# An antibody Fv against a Corynebacterium aminotransferase

## The starting design and how it sat

Our starting point was an antibody Fv, modelled against an aminotransferase from Corynebacterium. Every structure and binding outcome here was a computer prediction, with nothing measured at the bench.

The target sequence, possibly a single domain of the enzyme: MGELAAAAAAGEAPAFHPNTGAQIGVDGERALSVGAAAGLEPPRYCQLCGRRMKVQIRPSGWLAECSRHGELDSVLFER

The starting Fv: VH: QITLKESGPTLVKPTQTLTLTCTFSGFLLTSELEGISWIRQPPGKALEWLALIYGDGDKLNNPSLKSRLTVTKDTSKNQVVLTMTNMDPVDTATYYCARFTESNIFDYWGQGTLVTVSS VL: DIQMTQSPSSLSTSVGDRVTITCRASQGILKDVAWYQQKPGKAPKLLIYEASKLQSGVASRFSGSGSGTDFTFTISSLQPEDVATYFCQQHYPAPYTFGQGTKLEIK

Modelled complex:
């Protein structure tokens, strides 16, 4: 399990907003959408480093890859 | 061979809008991980990153200037356009466009164009 | 914004000497520092990224090191063509920010 997947599985607060790439805590008002928090919106930016990610859309979810921190599979958000 | 070149006015009056065009060749702006960025350098001062547009059209602006900046691209012409509103003499600088890579660095730069903002 | 503080602001030394320039980030930025060379009237040229990775086509006398907040750029043996201003850039979060530069001259 790569660093990104581990951080997401542990529920770590993101350092960067996964949909905007903005560093979290700069304005304090940026929050994940309900869909992104539930894993329904694929992240475009790595929550650990803010780098833009490669995203594959699949019939039942998505896969996002950070070149530094590994892959995040939407399956992590399933019950 | 990768090249970028800035074009546009060299003299602008205060309050006017600056429009600069970056024309590039030797690569395609199609990757969602790469882009074209605008960077300026006031005479004798540090470089300042202004804006970025990715190959898929997504954009980032420097928050200190975000309401003044618009960046657009025309992929068919290999061009990226910067628009900066309400110019002021403090905006006098050399303006560069540069290729932005997946590593968040600027590996190829245009020669730059000096824009003077003066009455 | 992450501030990049560079030292020295200027440096005068002899051909063949080892040159060291430092850059300090106002917060940890991993190894996300790039170094650029800029000659008068010219665009910057990328030399090093990710603290220590040499850009393709750049002479091996240029090197870099560091992590976290403290970074070093080195020219192992100064050549006449190395007269320029050198500056660092953090490439961790936007807005990407640059050091004020170090003007390098030959005695």
């Amino acid at each position: 399990m790569g660093e990104l997947a581990a951080a997401a599985a542990a529920g770590e607060a993101p350092a960067f907003h996964p949909n905007t790439g903005a560093q979290i805590g700069v304005d304090g008002e940026r929050a994940l959408s309900v869909g992104a928090a539930a894993g329904l919106e694929p992240p475009r930016y790595c929550q650990l480093c803010g780098r833009r990610m490669k995203v594959q859309i699949r019939p039942s979810g998505w896969l996002a890859e950070c070149s530094r921190h590994g892959e995040l599979d939407s399956v992590l958000f399933e019950r | 061979q990768i090249t970028l070149k800035e074009s546009g006015p060299t003299l602008v009056k205060p309050t006017q809008t600056l429009t600069l065009t970056c024309t590039f060749s030797g690569f395609l702006l199609t990757s969602e991980l790469e882009g074209i960025s605008w960077i300026r350098q006031p005479p004798g001062k540090a470089l300042e990153w202004l804006a970025l547009i990715y190959g898929d059209g997504d954009k980032l602006n420097n928050p200190s200037l975000k309401s003044r900046l618009t960046v657009t691209k025309d992929t068919s012409k290999n061009q990226v356009v910067l628009t900066m509103t309400n110019m002021d003499p403090v905006d006098t600088a050399t303006y560069y466009c540069a290729r932005f890579t997946e590593s968040n660095i600027f590996d190829y730069w245009g020669q730059g164009t000096l824009v003077t903002v003066s009455s | 914004d992450i501030q990049m503080t560079q030292s020295p602001s200027s440096l005068s030394t002899s051909v063949g000497d080892r040159v060291t320039i430092t850059c300090r980030a106002s917060q940890g930025i991993l190894k996300d520092v790039a170094w650029y060379q800029q000659k008068p009237g010219k665009a910057p040229k990328l030399l090093i990224y990710e603290a220590s990775k040499l850009q393709s086509g750049v002479a091996s006398r240029f090197s870099g090191s560091g992590s976290g907040t403290d970074f070093t750029f080195t020219i192992s043996s100064l050549q006449p063509e190395d007269v320029a201003t050198y500056f660092c850039q953090q490439h961790y979060p936007a807005p990407y920010t640059f050091g004020q530069g170090t003007k390098l001259e030959i005695k």

I'll label every binder residue VH or VL, so unlabelled residues belong to the target. Numbers run sequentially along each chain and follow no antibody scheme.

The Fv sat on a strongly basic patch. VH E32 formed a salt bridge with R44, VH D56 and VH D58 both paired with R52, and VH Y54 lay against that same arginine. VH L33 rested along R52, M53 and K54. VL D32 bridged R51 and R68, and VL E50 also paired with R51. VL Y92 touched F16 and C49 and hydrogen-bonded to the backbone of L48, while VL P93 met F16 and Q23.

Each mutant was made from the best design so far, which I'll call the reference.

## The heavy chain along R51 to V55

VH S103→T, in CDR-H3, produced predicted binding about equivalent to the starting design's. Serine had only grazed R51, whereas threonine, with its extra methyl group, packed against it. VH E32 also gained a hydrogen bond to the V55 backbone. These contacts brought no clear advantage, so serine stayed.

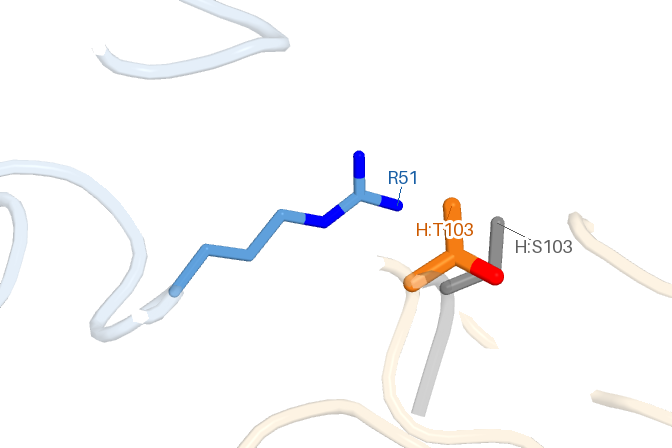
VH S103→T beside R51, with the old side chain in gray, the new one in orange and the target in blue. Throughout, dashed lines are the polar contacts of just the one model drawn; a bond that most other predictions lack is treated as absent in the text.

The computed binding call for VH E32→Y, in CDR-H1, was a large gain. The glutamate's salt bridge to R44 gave way to a ring lying against R52 and K54, a main-chain hydrogen bond to R52 and a hydrogen bond to the backbone of V55. Around it, VH D58 took over R44, VH E102 paired with K54, and VH N104 settled against R51. VH L33 lost M53, VL E50 lost R51, and VL Y92 lost F16. My reading is that tyrosine added a close fit along the target's chain while R44 still found an acidic partner. This mutant became the reference.

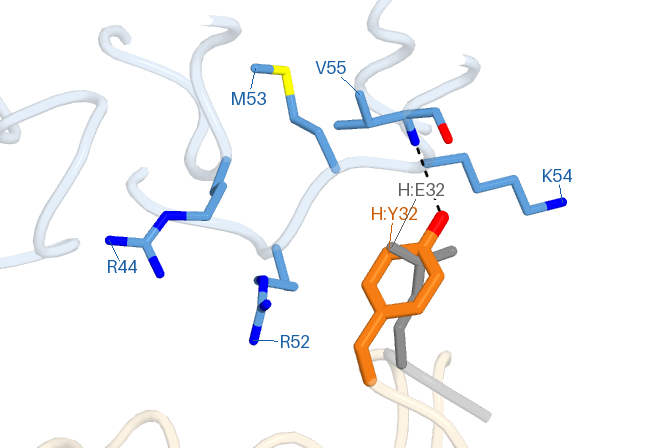
VH E32→Y with R44 and the stretch from R52 to V55.

VH N104→Y, in CDR-H3, was predicted to be strongly detrimental to binding. Tyrosine kept the asparagine's contact with R51 and added a hydrogen bond to the R52 backbone, but the pose shifted. Although VH Y32 and VL Y92 found new contacts, VH Y32 came off K54, and VH D58 lost its bonds to R44 and Y45. The larger ring may have fitted only by displacing better interactions. Asparagine was kept.

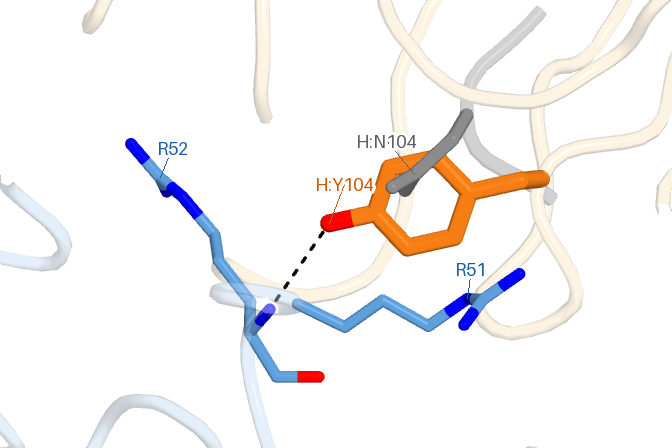
VH N104→Y next to R51 and R52.

VH Y32→F produced looser modelled binding than the reference. Without the hydroxyl, the hydrogen bond to V55 disappeared, and the ring left K54 for R44 and Y45 while holding on to R52. In the shifted pose, VH D58 again lost its bonds to R44 and Y45. That suggested the hydroxyl helped to position the ring, and tyrosine remained.

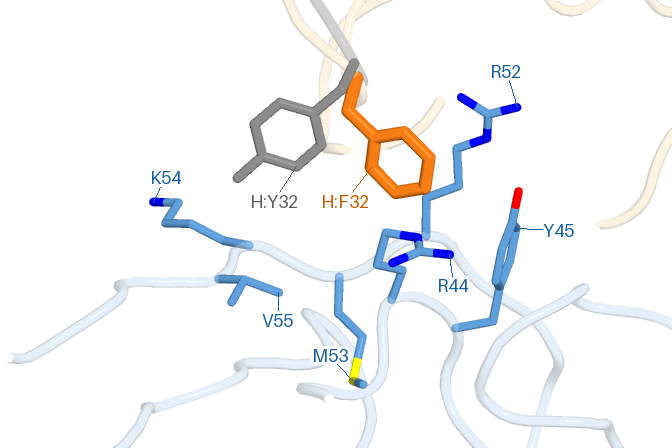
VH Y32→F among R44, Y45, R52, K54 and V55.

## Around F16 and the neighbouring basic residues

For VL P93→M, in CDR-L3, the predicted call was a gain in binding. Proline had touched F16 in the reference. Methionine reached both F16 and C49, and its neighbour VL Y92 gained a main-chain hydrogen bond to R51. A longer, flexible, nonpolar side chain plausibly suited this hydrophobic spot, though freeing the backbone from proline may also have helped. The change was carried forward into the new reference.

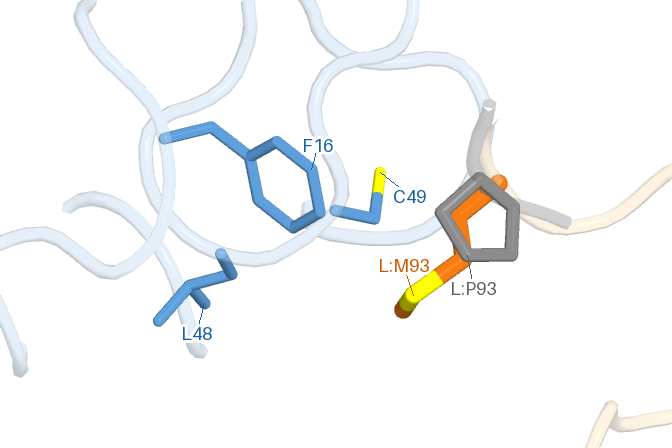
VL P93→M with F16, L48 and C49.

VL D32→Q, in CDR-L1, was expected to be very harmful to binding. Aspartate had formed salt bridges with both R51 and R68. With glutamine, the complex could not be placed reliably, so I can't describe new contacts. Removing the negative charge between two arginines was the likely cause, and the change was dropped.

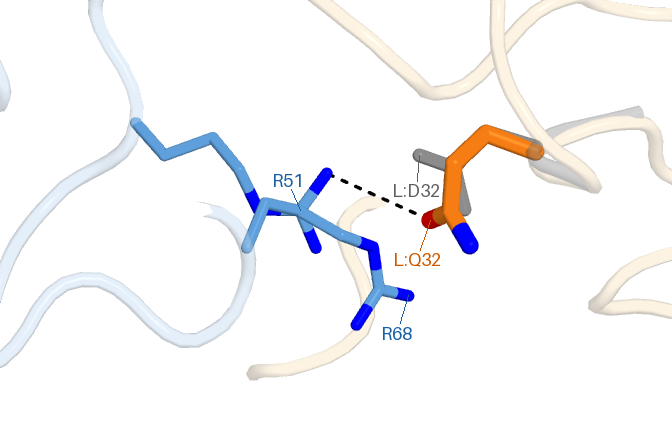
VL D32→Q shown with R51 and R68.

Back in CDR-H1, VH L33→E gave weaker predicted binding. Leucine had rested against K54, and glutamate kept that contact while adding a salt bridge, so the contacts alone did not explain the result. Perhaps the ion pair failed to repay the cost of stripping water from the carboxylate. Leucine stayed.

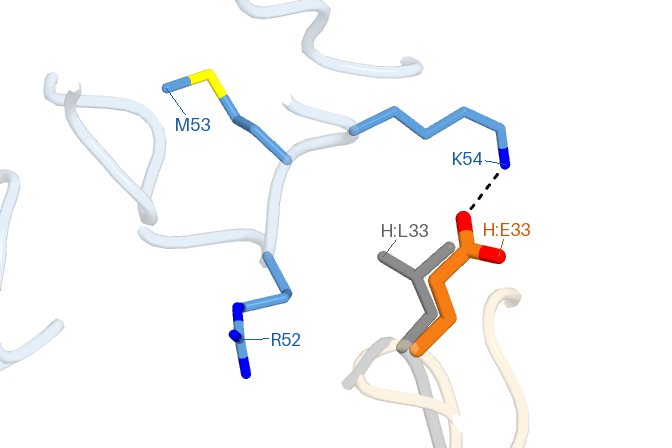
VH L33→E alongside R52, M53 and K54.

The computed call for VL A94→P, in CDR-L3, was essentially no change in binding. Alanine had brushed F16, while proline sat against G50, and farther away VH K66 gained a salt bridge with D27. The loop seemed to tolerate the rigid residue without profiting from it, so the reference stood.

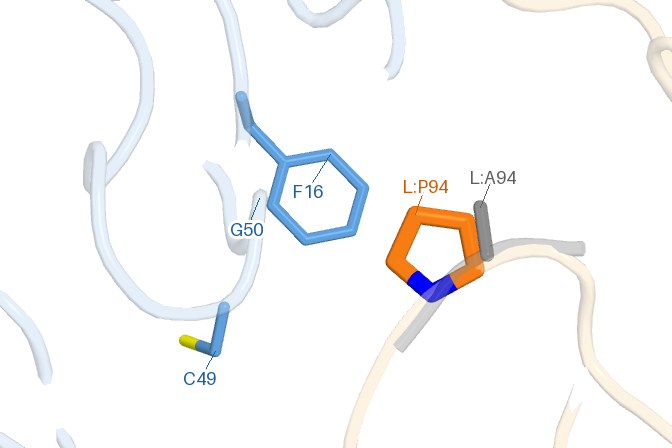
VL A94→P near F16, C49 and G50.

## The rim in CDR-H1 and CDR-L2

VH T30→I was predicted to be neutral for binding. Neither threonine nor isoleucine made a lasting contact with the target, so the added hydrophobic surface presumably had nothing to cover. The change was not kept.

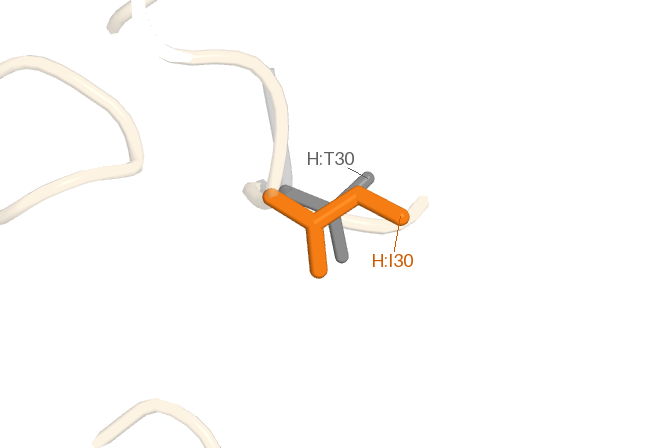
VH T30→I, with no target residue close enough to draw.

VL K53→I produced modelled binding much like the reference's. You might expect that removing a positive charge would help against so basic a patch, but neither residue steadily engaged the target. VH N104 lost its packing against R51 at no evident cost. Lysine remained.

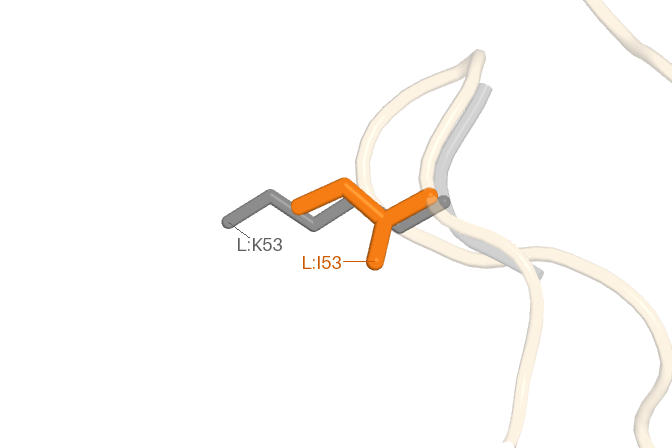
VL K53→I, with no target residue within drawing range.

## The partners of R51 and R52

The predicted binding call for VL H91→F, in CDR-L3, was a loss. Both residues made a main-chain hydrogen bond to R51, but with phenylalanine the neighbouring bond from VL Y92 to R51 disappeared. The larger, nonpolar ring may have nudged the loop out of line. Histidine was retained.

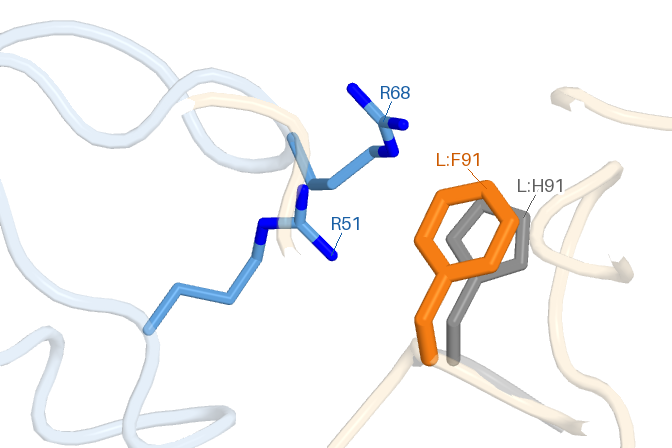
VL H91→F beside R51 and R68.

VH Y54→Q, in CDR-H2, was expected to weaken binding severely. Tyrosine had lain against Y45 and R52, and the glutamine mutant gave no trustworthy arrangement to inspect. Aromatic rings offer arginine a broad, flat surface, which glutamine probably could not replace. The reference kept its tyrosine.

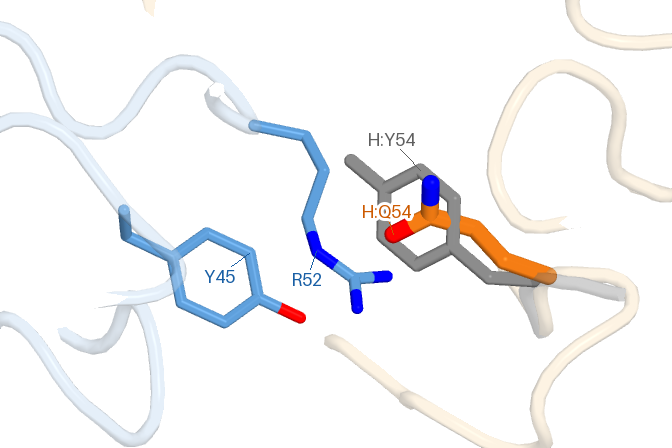
VH Y54→Q laid onto the earlier design's pose, with Y45 and R52.

In the same loop, VH D56→W produced looser computed binding. Aspartate had paired with R52, whereas tryptophan found no stable partner. VH L33 gained contact with R52, but VH Y32 lost its main-chain bond to that arginine, and VH L60 left G21. Lost charge and added bulk could both have contributed, and the change was set aside.

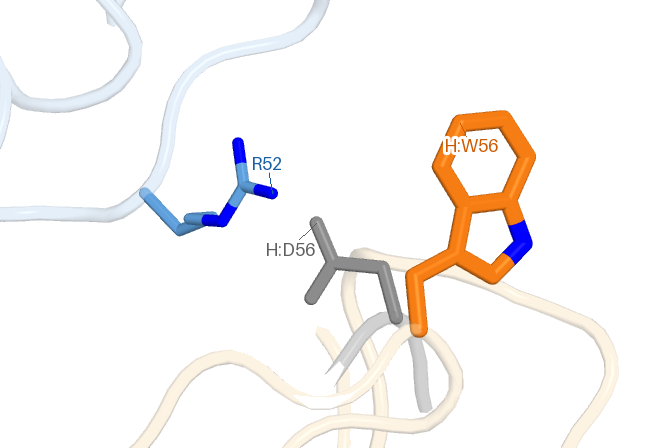
VH D56→W next to R52.

For VH K59→R, also in CDR-H2, the modelled call was no real change in binding. Lysine and arginine each just skimmed T20. The swap preserved the charge at a peripheral position, which probably explained the outcome, and lysine stayed.

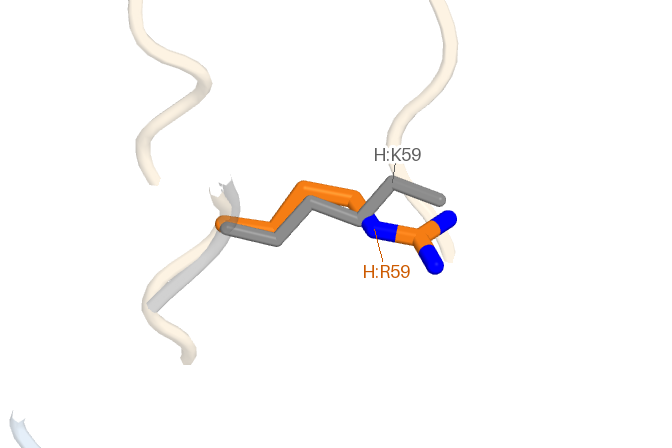
VH K59→R, with no target residue near enough to be shown.

VL D32→W was predicted to be highly detrimental to binding. Where aspartate had bridged R51 and R68, tryptophan left the docking uncertain. Since both polar glutamine and aromatic tryptophan fared so poorly here, I inferred that the site favored a compact, negatively charged residue. Aspartate was kept.

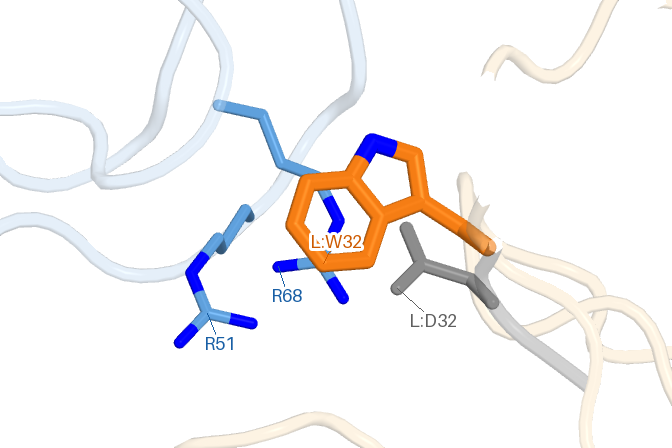
VL D32→W shown with R51 and R68.

## The whole interface

The best design carried VH E32→Y and VL P93→M. Its predicted binding was far better than the starting design's, although the modelled interface was only moderately certain.

Its sequence: VH: QITLKESGPTLVKPTQTLTLTCTFSGFLLTSYLEGISWIRQPPGKALEWLALIYGDGDKLNNPSLKSRLTVTKDTSKNQVVLTMTNMDPVDTATYYCARFTESNIFDYWGQGTLVTVSS VL: DIQMTQSPSSLSTSVGDRVTITCRASQGILKDVAWYQQKPGKAPKLLIYEASKLQSGVASRFSGSGSGTDFTFTISSLQPEDVATYFCQQHYMAPYTFGQGTKLEIK

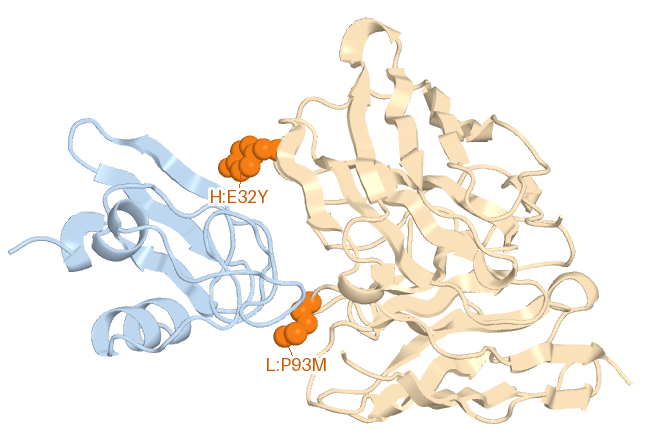
The final complex, with the target in pale blue, the binder in pale orange, and VH E32→Y and VL P93→M as orange spheres.

So what did this target want from a binder? The predictions favored acidic side chains facing its arginines: VL D32 between R51 and R68, and VH D56 at R52. VH D58, VH E102 and VL E50 also formed salt bridges in the final model, with R44 and R52, K54, and R68 respectively, but those positions were never varied.

They also favored aromatic rings against R52, from VH Y54 and VH Y32. At VH 32, tyrosine, which reached the V55 backbone, outdid both glutamate and phenylalanine. Methionine at VL 93 suited the nonpolar surface of F16 and C49, and leucine was preferred to glutamate at VH 33, even beside a lysine.

The things to avoid were replacing the aspartates at VL 32 and VH 56 with larger neutral residues, giving up the ring at VH 54, and putting bulkier aromatics at VH 104 or VL 91. Changes at the rim made little difference, and a new contact was no guarantee of better predicted binding, especially when it came at the expense of existing ones.